# Designing a nanobody against a polymerase beta nucleotidyltransferase domain-containing protein

Target sequence: MEKDLMSRIKKDFDFLRDKREVKAILLYGSYARNEQNIRSDIDICVVAPKLKTPKEFASLLGEIWRNVDANKYDVRIFEELPLYLKMEVIKNHEIIFSVNPYELSYYFYHYRKIWNDQSVNWFEKK

Starting nanobody, numbered sequentially along the chain: QVQLVESGGGLVQAEGSLRLSCLVSGDVLGLDNLGWYRQAPGKQREFVARIYSDGATFYADSVRGRFTISKDNSKKTLYLQMGSLQPEDTAVYYCRLRDLGTYWGQGTQVTVSS

Here is the predicted structure of the unmutated complex.
């Protein structure tokens, strides 16, 4: 008997734990905020820091969608997200799996600094 | 506020084609996770197709090769080209936008007769 939602999610995404490029798997969105309703998808974000190109993102997503129920889950790759969604993930998530939680924290902190440095406001309002 | 309005549904014979449209209106942050879902009578809503901001597309196995999702960012419009339609494709089709929140259209009925 599965004990909770987290246990089911961990089982469904277990196939990603052996992929070297995957450093973390996060629950985010309404389920992470405990705001889900009957129509809510379970939002999963996969952190793969070395992926950089749309082709690499599509390849990993393709493998995920071949193994994961698209009726239950909405899966995104952190590195492909627009910045405002990256910030939502950083702000509100639960860790399903992480290779190294301390490195993940540094990655998020470093990414917050990059976001602040890349603010369009100071470039466009001089 | 964000609104999604589907159109293009109707009655079509098996092996026929339809093109669904979904107009996105209001102040959206981006057209960055658009999809089509459908709900047949007596069944749960199911995923049909998804398109990401970078153009990558993914399909349910039941429609792969027959349906094509696309979008036109300048017109804020999502499309579903449906070919080789079968009676089991009969459903209400919904478009969905996922950004910080989730937005659904009202649905458009597609009926495929044998």
């Amino acid at each position: 008997m599965e004990k909770d939602l987290m246990s089911r999610i961990k089982k469904d995404f277990d196939f990603l734990r052996d992929k070297r490029e995957v450093k973390a798997i996060l629950l985010y969105g309404s389920y992470a905020r405990n705001e889900q309703n009957i129509r809510s998808d379970i939002d999963i974000c996969v952190v793969a820091p070395k992926l950089k190109t749309p082709k690499e993102f599509a390849s990993l997503l393709g493998e995920i969608w071949r193994n994961v129920d698209a009726n239950k889950y909405d899966v995104r790759i952190f590195e492909e997200l627009p910045l405002y969604l990256k910030m939502e993930v950083i702000k509100n998530h639960e860790i399903i799996f992480s290779v190294n939680p301390y490195e993940l924290s540094y990655y998020f902190y470093h990414y917050r600094k990059i976001w602040n440095d890349q603010s369009v406001n100071w470039f466009e309002k001089k | 506020q964000v609104q999604l309005v589907e159109s293009g549904g109707g009655l079509v014979q098996a092996e026929g084609s339809l093109r669904l449209s979904c107009l996105v209106s209001g102040d959206v942050l981006g057209l960055d996770n658009l999809g089509w879902y459908r709900q047949a009578p007596g069944k749960q809503r199911e995923f049909v197709a998804r398109i990401y901001s970078d153009g990558a597309t993914f399909y349910a196995d039941s429609v792969r090769g027959r349906f094509t999702i696309s979008k036109d960012n300048s017109k804020k419009t999502l499309y579903l080209q449906m070919g080789s339609l079968q009676p089991e494709d009969t459903a209400v089709y919904y478009c969905r936008l996922r950004d910080l929140g989730t937005y659904w259209g009202q649905g458009t009925q597609v009926t495929v007769s044998s």

All structures and effects on binding are computed predictions rather than measurements.

## Round 1: A56T

If A56T is made, the binder is predicted to bind far worse. Its Ala56, in CDR2, only grazes target Ala58, and with threonine no reliable complex emerges. A branched side chain may not fit here, though so faint a contact explains little. The starting design remains the current lead.

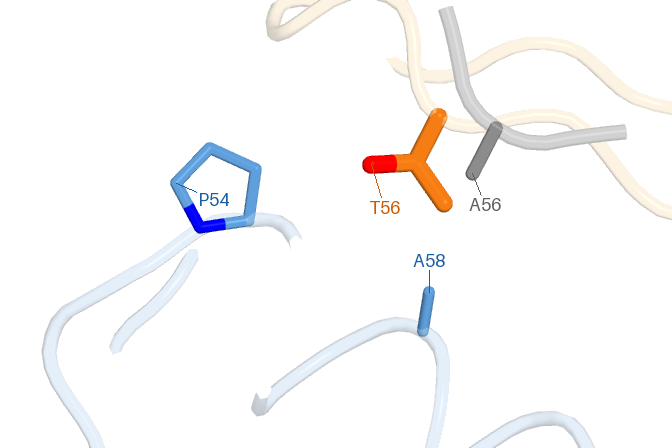
A56T near target Pro54 and Ala58, with the old side chain in gray, the new one in orange and target residues in blue. Dashes in these pictures mark polar contacts in a single prediction; the discussion ignores those that don't recur across predictions.

## Round 2: Y52L + L100S

Judged against the current lead, Y52L + L100S confers greatly diminished predicted binding. The binder's Tyr52 (CDR2) rests against target Leu61 and Arg76 and hydrogen-bonds to Trp65 and the Val75 backbone. Its Leu100 (CDR3) lies against target Tyr84 and Glu88. Leucine cannot make the tyrosine's hydrogen bonds and serine offers little nonpolar surface, so either replacement could explain the uncertain docking.

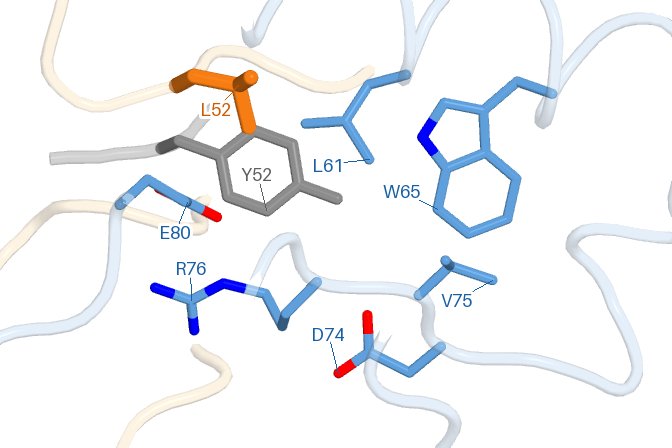
Y52L among target Leu61, Trp65, Val75 and Arg76.

## Round 3: F58Y + D99G

Relative to the current lead, F58Y + D99G greatly weakens the predicted association, leaving no dependable pose. The binder's Phe58 (CDR2) covers target Leu61, Gly62 and Trp65, a nonpolar patch that may not accommodate a hydroxyl. Its Asp99 (CDR3) just brushes target Tyr84 and Leu85, but glycine could loosen the loop. The two effects cannot be separated.

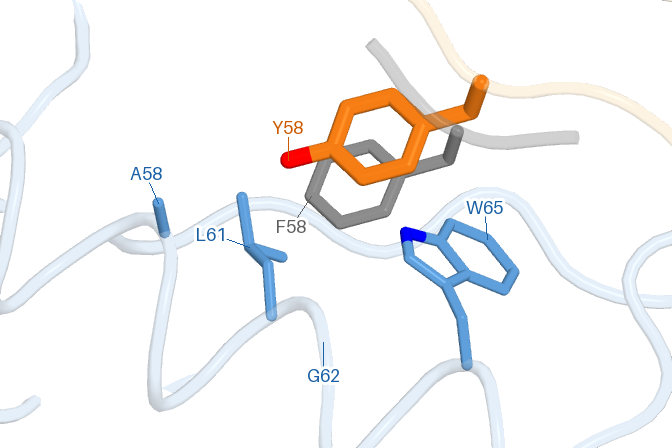
F58Y beside target Leu61, Gly62 and Trp65.

## Round 4: L29W + Y52S

With L29W + Y52S, the binder is expected to bind far worse, and its placement becomes uncertain. Tryptophan adds bulk where Leu29 (CDR1) meets target Tyr84. Serine removes the Tyr52 ring and is probably too short to reach the same hydrogen-bond partners. Either could be responsible.

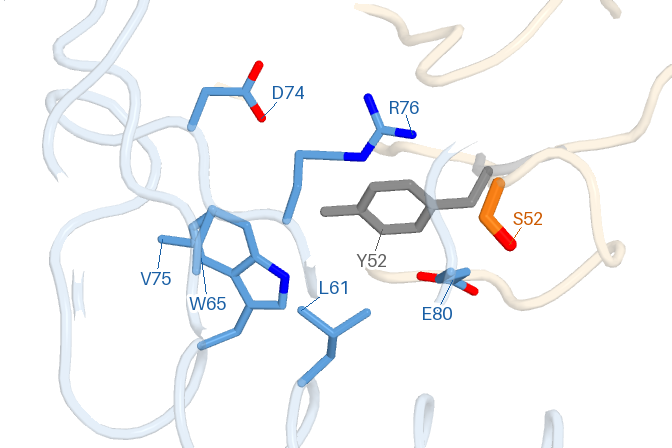
Y52S among target Leu61, Trp65, Val75 and Arg76.

## Round 5: D32G

Judged against the current lead, D32G confers greatly improved predicted binding. The binder's Asp32 (CDR1) forms a salt bridge and a backbone hydrogen bond with target Arg76 and sits against Pro82. Glycine keeps no lasting contact, while the binder's Asp99 gains a hydrogen bond to target Tyr84.

Removing the side chain may let the loops settle more favorably, which suggests that a salt bridge is not always worth its place. This variant becomes the current lead.

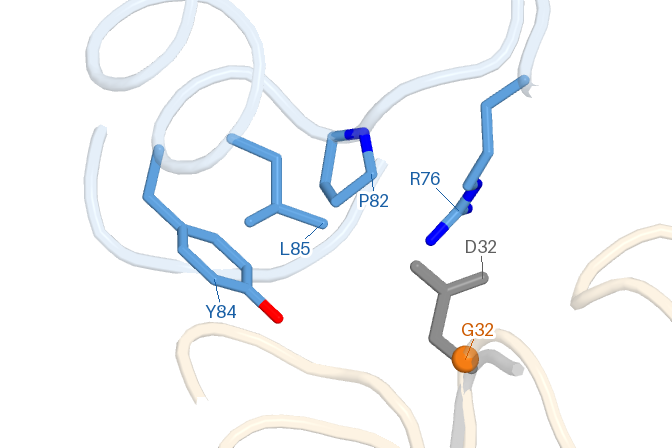
D32G near target Arg76, Pro82 and Tyr84.

## Round 6: Y52W + D54E

Relative to the current lead, Y52W + D54E sharply weakens the modelled association, and no convincing complex forms. Tryptophan is bulkier than the binder's Tyr52 and lacks its hydroxyl. Glutamate lengthens the acidic CDR2 side chain that lies against target Pro54. The first change seems the likelier cause, but neither is isolated.

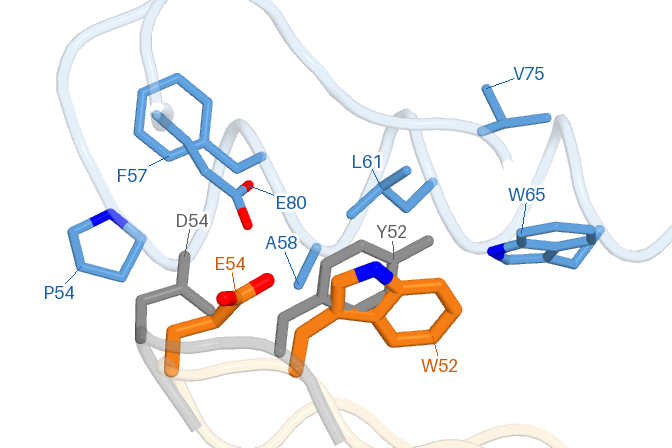
Y52W + D54E near target Pro54, Leu61, Trp65 and Val75.

## Round 7: Y52I

If Y52I is made, the binder is predicted to bind far worse, with no reliable docking. This replacement isolates binder position 52. Isoleucine is hydrophobic but can neither supply a flat ring nor hydrogen-bond to target Trp65 and Val75, so nonpolar character alone appears insufficient.

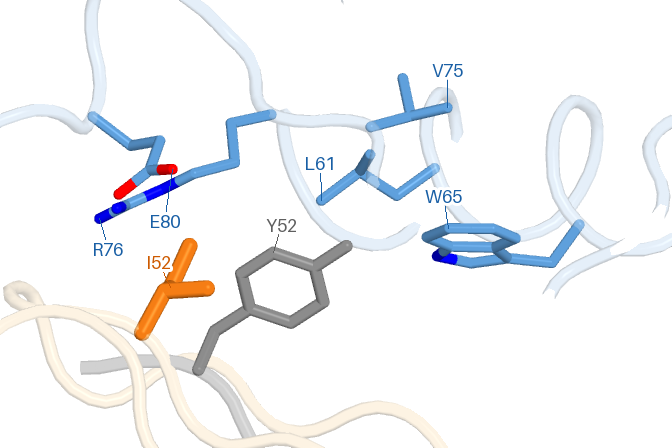
Y52I among target Leu61, Trp65, Val75 and Arg76.

## Round 8: L100A

Judged against the current lead, L100A confers much poorer predicted binding. The binder's Leu100 now nestles against target Tyr84, Leu85 and Glu88. Alanine probably leaves this space unfilled, and the pose becomes uncertain.

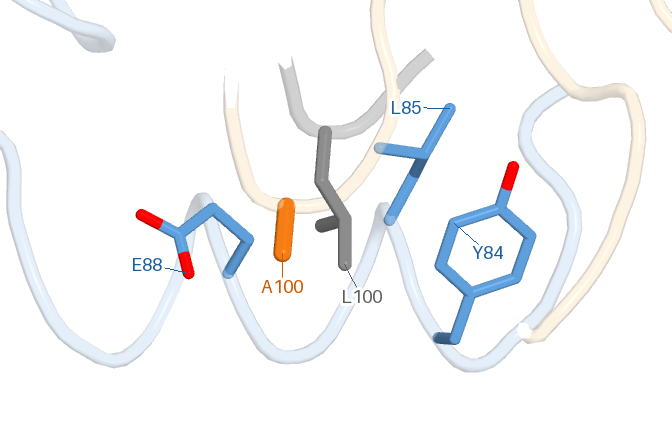
L100A beside target Tyr84, Leu85 and Glu88.

## Round 9: L29V

Relative to the current lead, L29V leaves the predicted association about the same. Valine leans on target Tyr84 as the binder's leucine does, so a smaller side chain seems sufficient. The replacement is not kept.

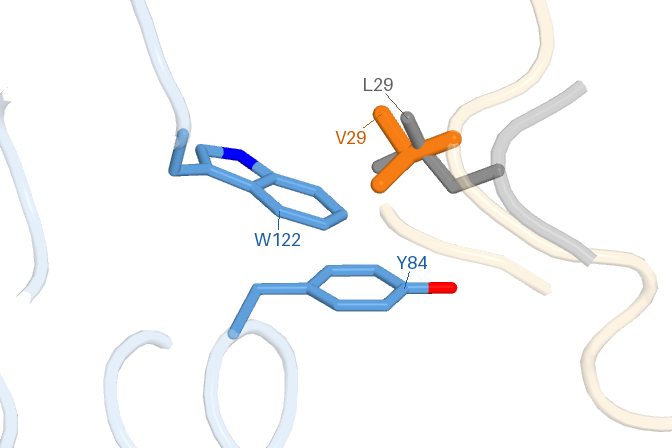
L29V near target Tyr84 and Trp122.

## Round 10: L29P + N33D + G55D

With L29P + N33D + G55D, the binder is expected to bind far worse and finds no dependable pose. Its Asn33 (CDR1) hydrogen-bonds to target Asp74 and touches Arg76, so aspartate here may be repelled by Asp74. However, proline also constrains CDR1 next to target Tyr84, and replacing Gly55, which has no stable contact, could strain CDR2. The cause is unresolved.

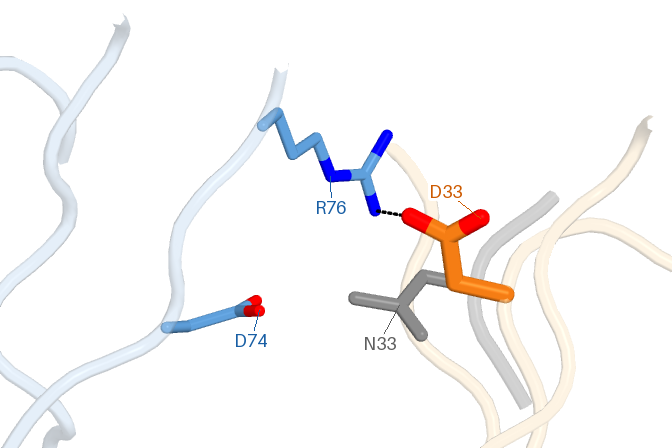
N33D beside target Asp74 and Arg76.

## Round 11: D99S

Judged against the current lead, D99S confers greatly diminished predicted binding, with no trustworthy complex. The binder's Asp99 both touches target Tyr84 and hydrogen-bonds to it. Serine is shorter and uncharged, and probably cannot sustain that interaction.

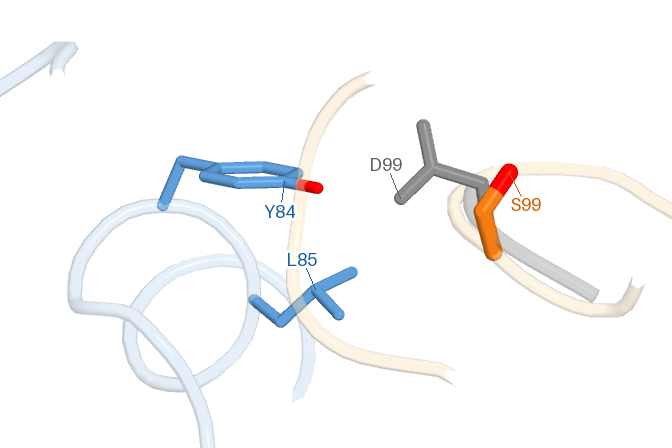
D99S, laid onto the earlier design's pose, near target Tyr84 and Leu85.

## Round 12: G30S + G101Y

Relative to the current lead, G30S + G101Y strengthens the predicted association. In CDR1, Gly30 only skims target Tyr84, whereas Ser30 presses against it and gains a backbone hydrogen bond. In CDR3, Tyr101 lightly touches target Arg33, where glycine has no persistent contact. The binder's framework Arg45 also gains a hydrogen bond to the backbone of target Arg39.

A closer fit around Tyr84 is a plausible reason, although the credit cannot be divided. Both replacements enter the current lead.

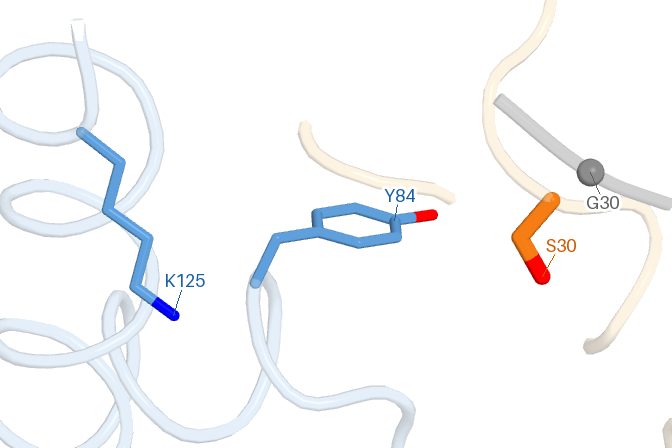
G30S near target Tyr84 and Lys125.

## Round 13: L29T + S53D

If L29T + S53D is made, the binder is predicted to bind about equally well. Threonine preserves the contact with target Tyr84. In CDR2, Asp53 loses the hydrogen bond that Ser53 makes to target Glu80, and the binder's Asp54 now lies near that same negative charge. These apparent drawbacks have little net effect, which the contacts do not explain. The pair is not kept.

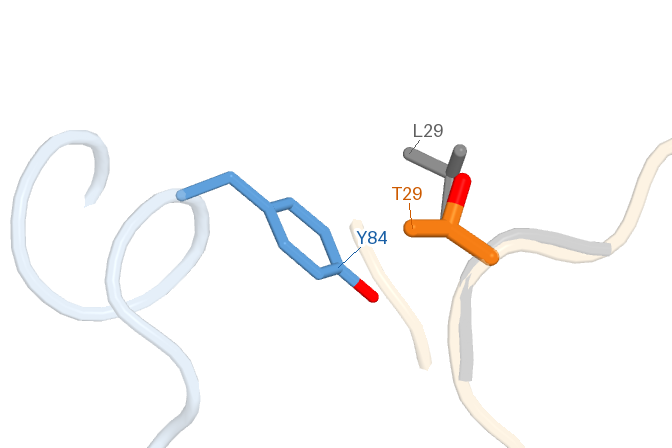
L29T beside target Tyr84.

## Round 14: L29P + N33T + D54F

Judged against the current lead, L29P + N33T + D54F confers improved predicted binding. The binder's Asp54 touches only target Pro54, but Phe54 spreads across Pro54, Phe57, Ala58, Leu61 and Glu80. An aromatic ring suits this largely nonpolar surface and may drive the gain, though it is not tested alone.

The binder's Pro29 still meets target Tyr84, so proline is tolerated in this setting. Thr33 gives up the hydrogen bond to target Asp74 and only grazes Arg76. Ser30 trades its packing and backbone bond with Tyr84 for another hydrogen bond to that residue, and Arg45 loses its bond to target Arg39. All three replacements enter the current lead.

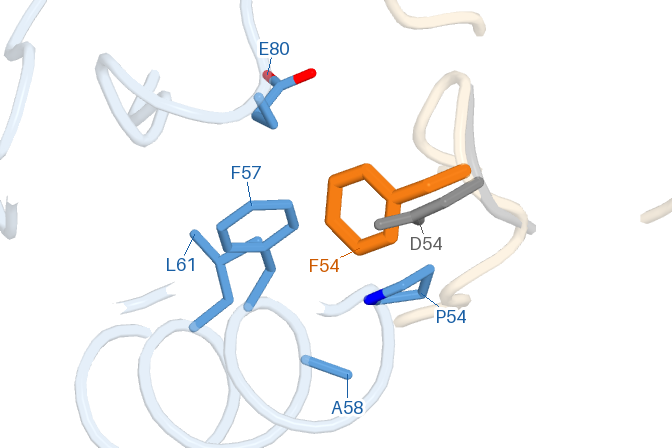
D54F against target Pro54, Phe57, Ala58, Leu61 and Glu80.

## Round 15: L100V

Relative to the current lead, L100V scarcely alters the predicted association. The binder's Leu100 now contacts target Leu85 and Glu88; valine keeps both and also meets Tyr84. Elsewhere, Arg45 regains its bond to target Arg39, and Tyr101 settles against target Arg33. Unlike alanine, valine seems large enough for this site, but it is not carried forward.

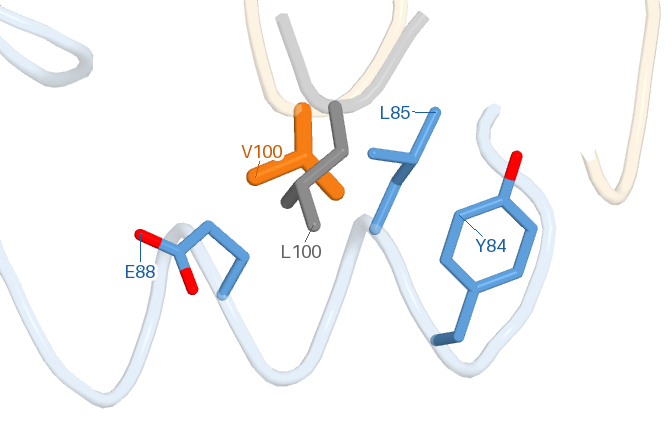
L100V beside target Tyr84, Leu85 and Glu88.

## Round 16: Y52W + F58M

With Y52W + F58M, the binder is expected to bind far worse. Its Trp52 touches target Leu61 and Trp65 but loses tyrosine's hydrogen bonds and the Arg76 contact. Met58 keeps target Trp65 and reaches Ala70, but leaves Ala58, Leu61 and Gly62. Both replacements plausibly disturb the fit of CDR2 against the target helix.

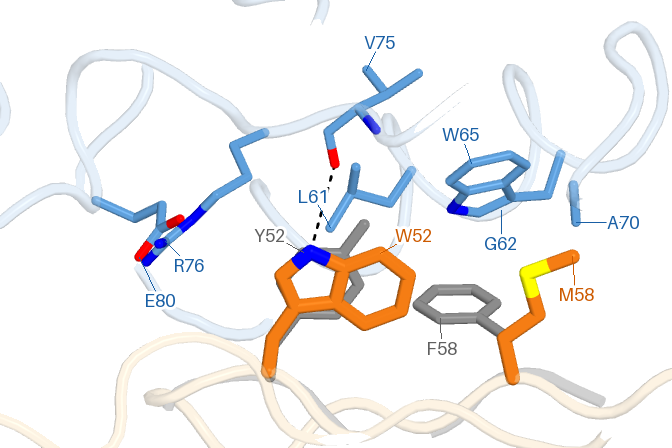
Y52W + F58M near target Leu61, Gly62, Trp65, Ala70 and Arg76.

## Round 17: R96K

Judged against the current lead, R96K confers essentially no change in predicted binding. Lysine preserves the salt bridges from this CDR3 position to target Asp41 and Asp74, suggesting that charge matters more than shape. The binder's Arg45 comes near the like-charged target Arg39. The replacement is not kept.

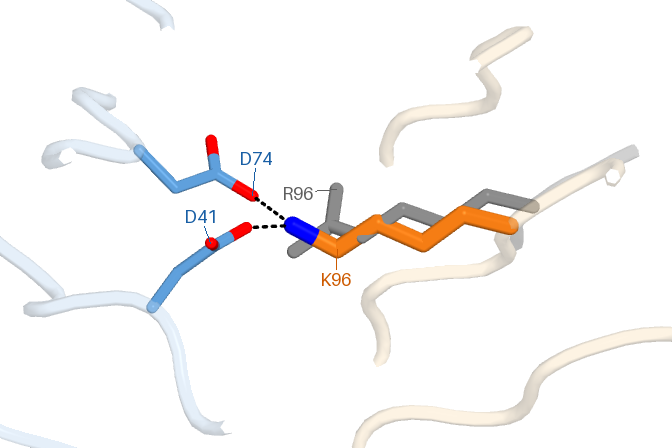
R96K beside target Asp41 and Asp74.

## The resulting design

The best design comes from round 14 and carries L29P + G30S + D32G + N33T + D54F + G101Y. Its interface is modelled with confidence, and it is predicted to bind far better than the starting nanobody.

Final sequence: QVQLVESGGGLVQAEGSLRLSCLVSGDVPSLGTLGWYRQAPGKQREFVARIYSFGATFYADSVRGRFTISKDNSKKTLYLQMGSLQPEDTAVYYCRLRDLYTYWGQGTQVTVSS

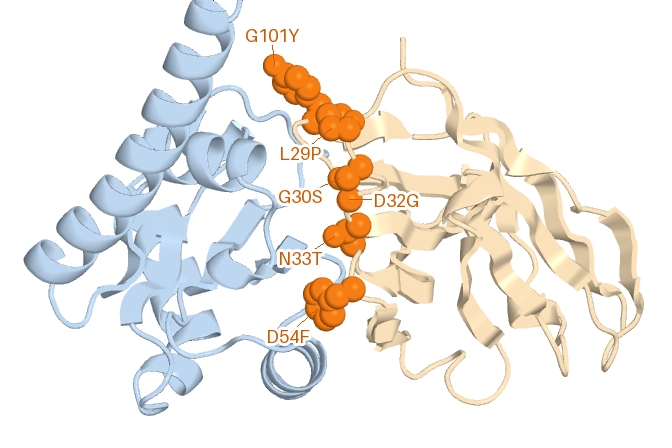
The final complex, with the target in pale blue, the binder in pale orange and side chains that differ from the start as orange spheres.

## What this target wants

The predictions favor aromatic CDR2 side chains against the target helix bearing Leu61 and Trp65. Tyr52 supplies both a ring and hydrogen bonds, and every variant replacing it fares far worse. Phe58 and Phe54 cover the adjoining nonpolar surface, although neither is tested alone. Position 56 favors alanine over threonine.

Around target Tyr84 and Leu85, the predictions favor Asp99 as a hydrogen-bond partner and leucine or valine at binder position 100. Ser30 adds a hydrogen bond, while position 29 accepts leucine, valine, threonine or proline in suitable settings. Position 32 strongly favors glycine over aspartate.

The target's acidic residues are met by positive charges: binder Arg50 pairs with Asp74, Arg98 with Asp43, and arginine or lysine at 96 with Asp41 and Asp74. Framework Phe47 adds contacts with target Ala70 and Asn71.

The predictions argue most clearly against replacing the binder's Tyr52, shrinking Leu100 to alanine, exchanging Asp99 for serine or putting threonine at 56. More tentatively, they discourage an acidic residue at binder position 33, facing target Asp74.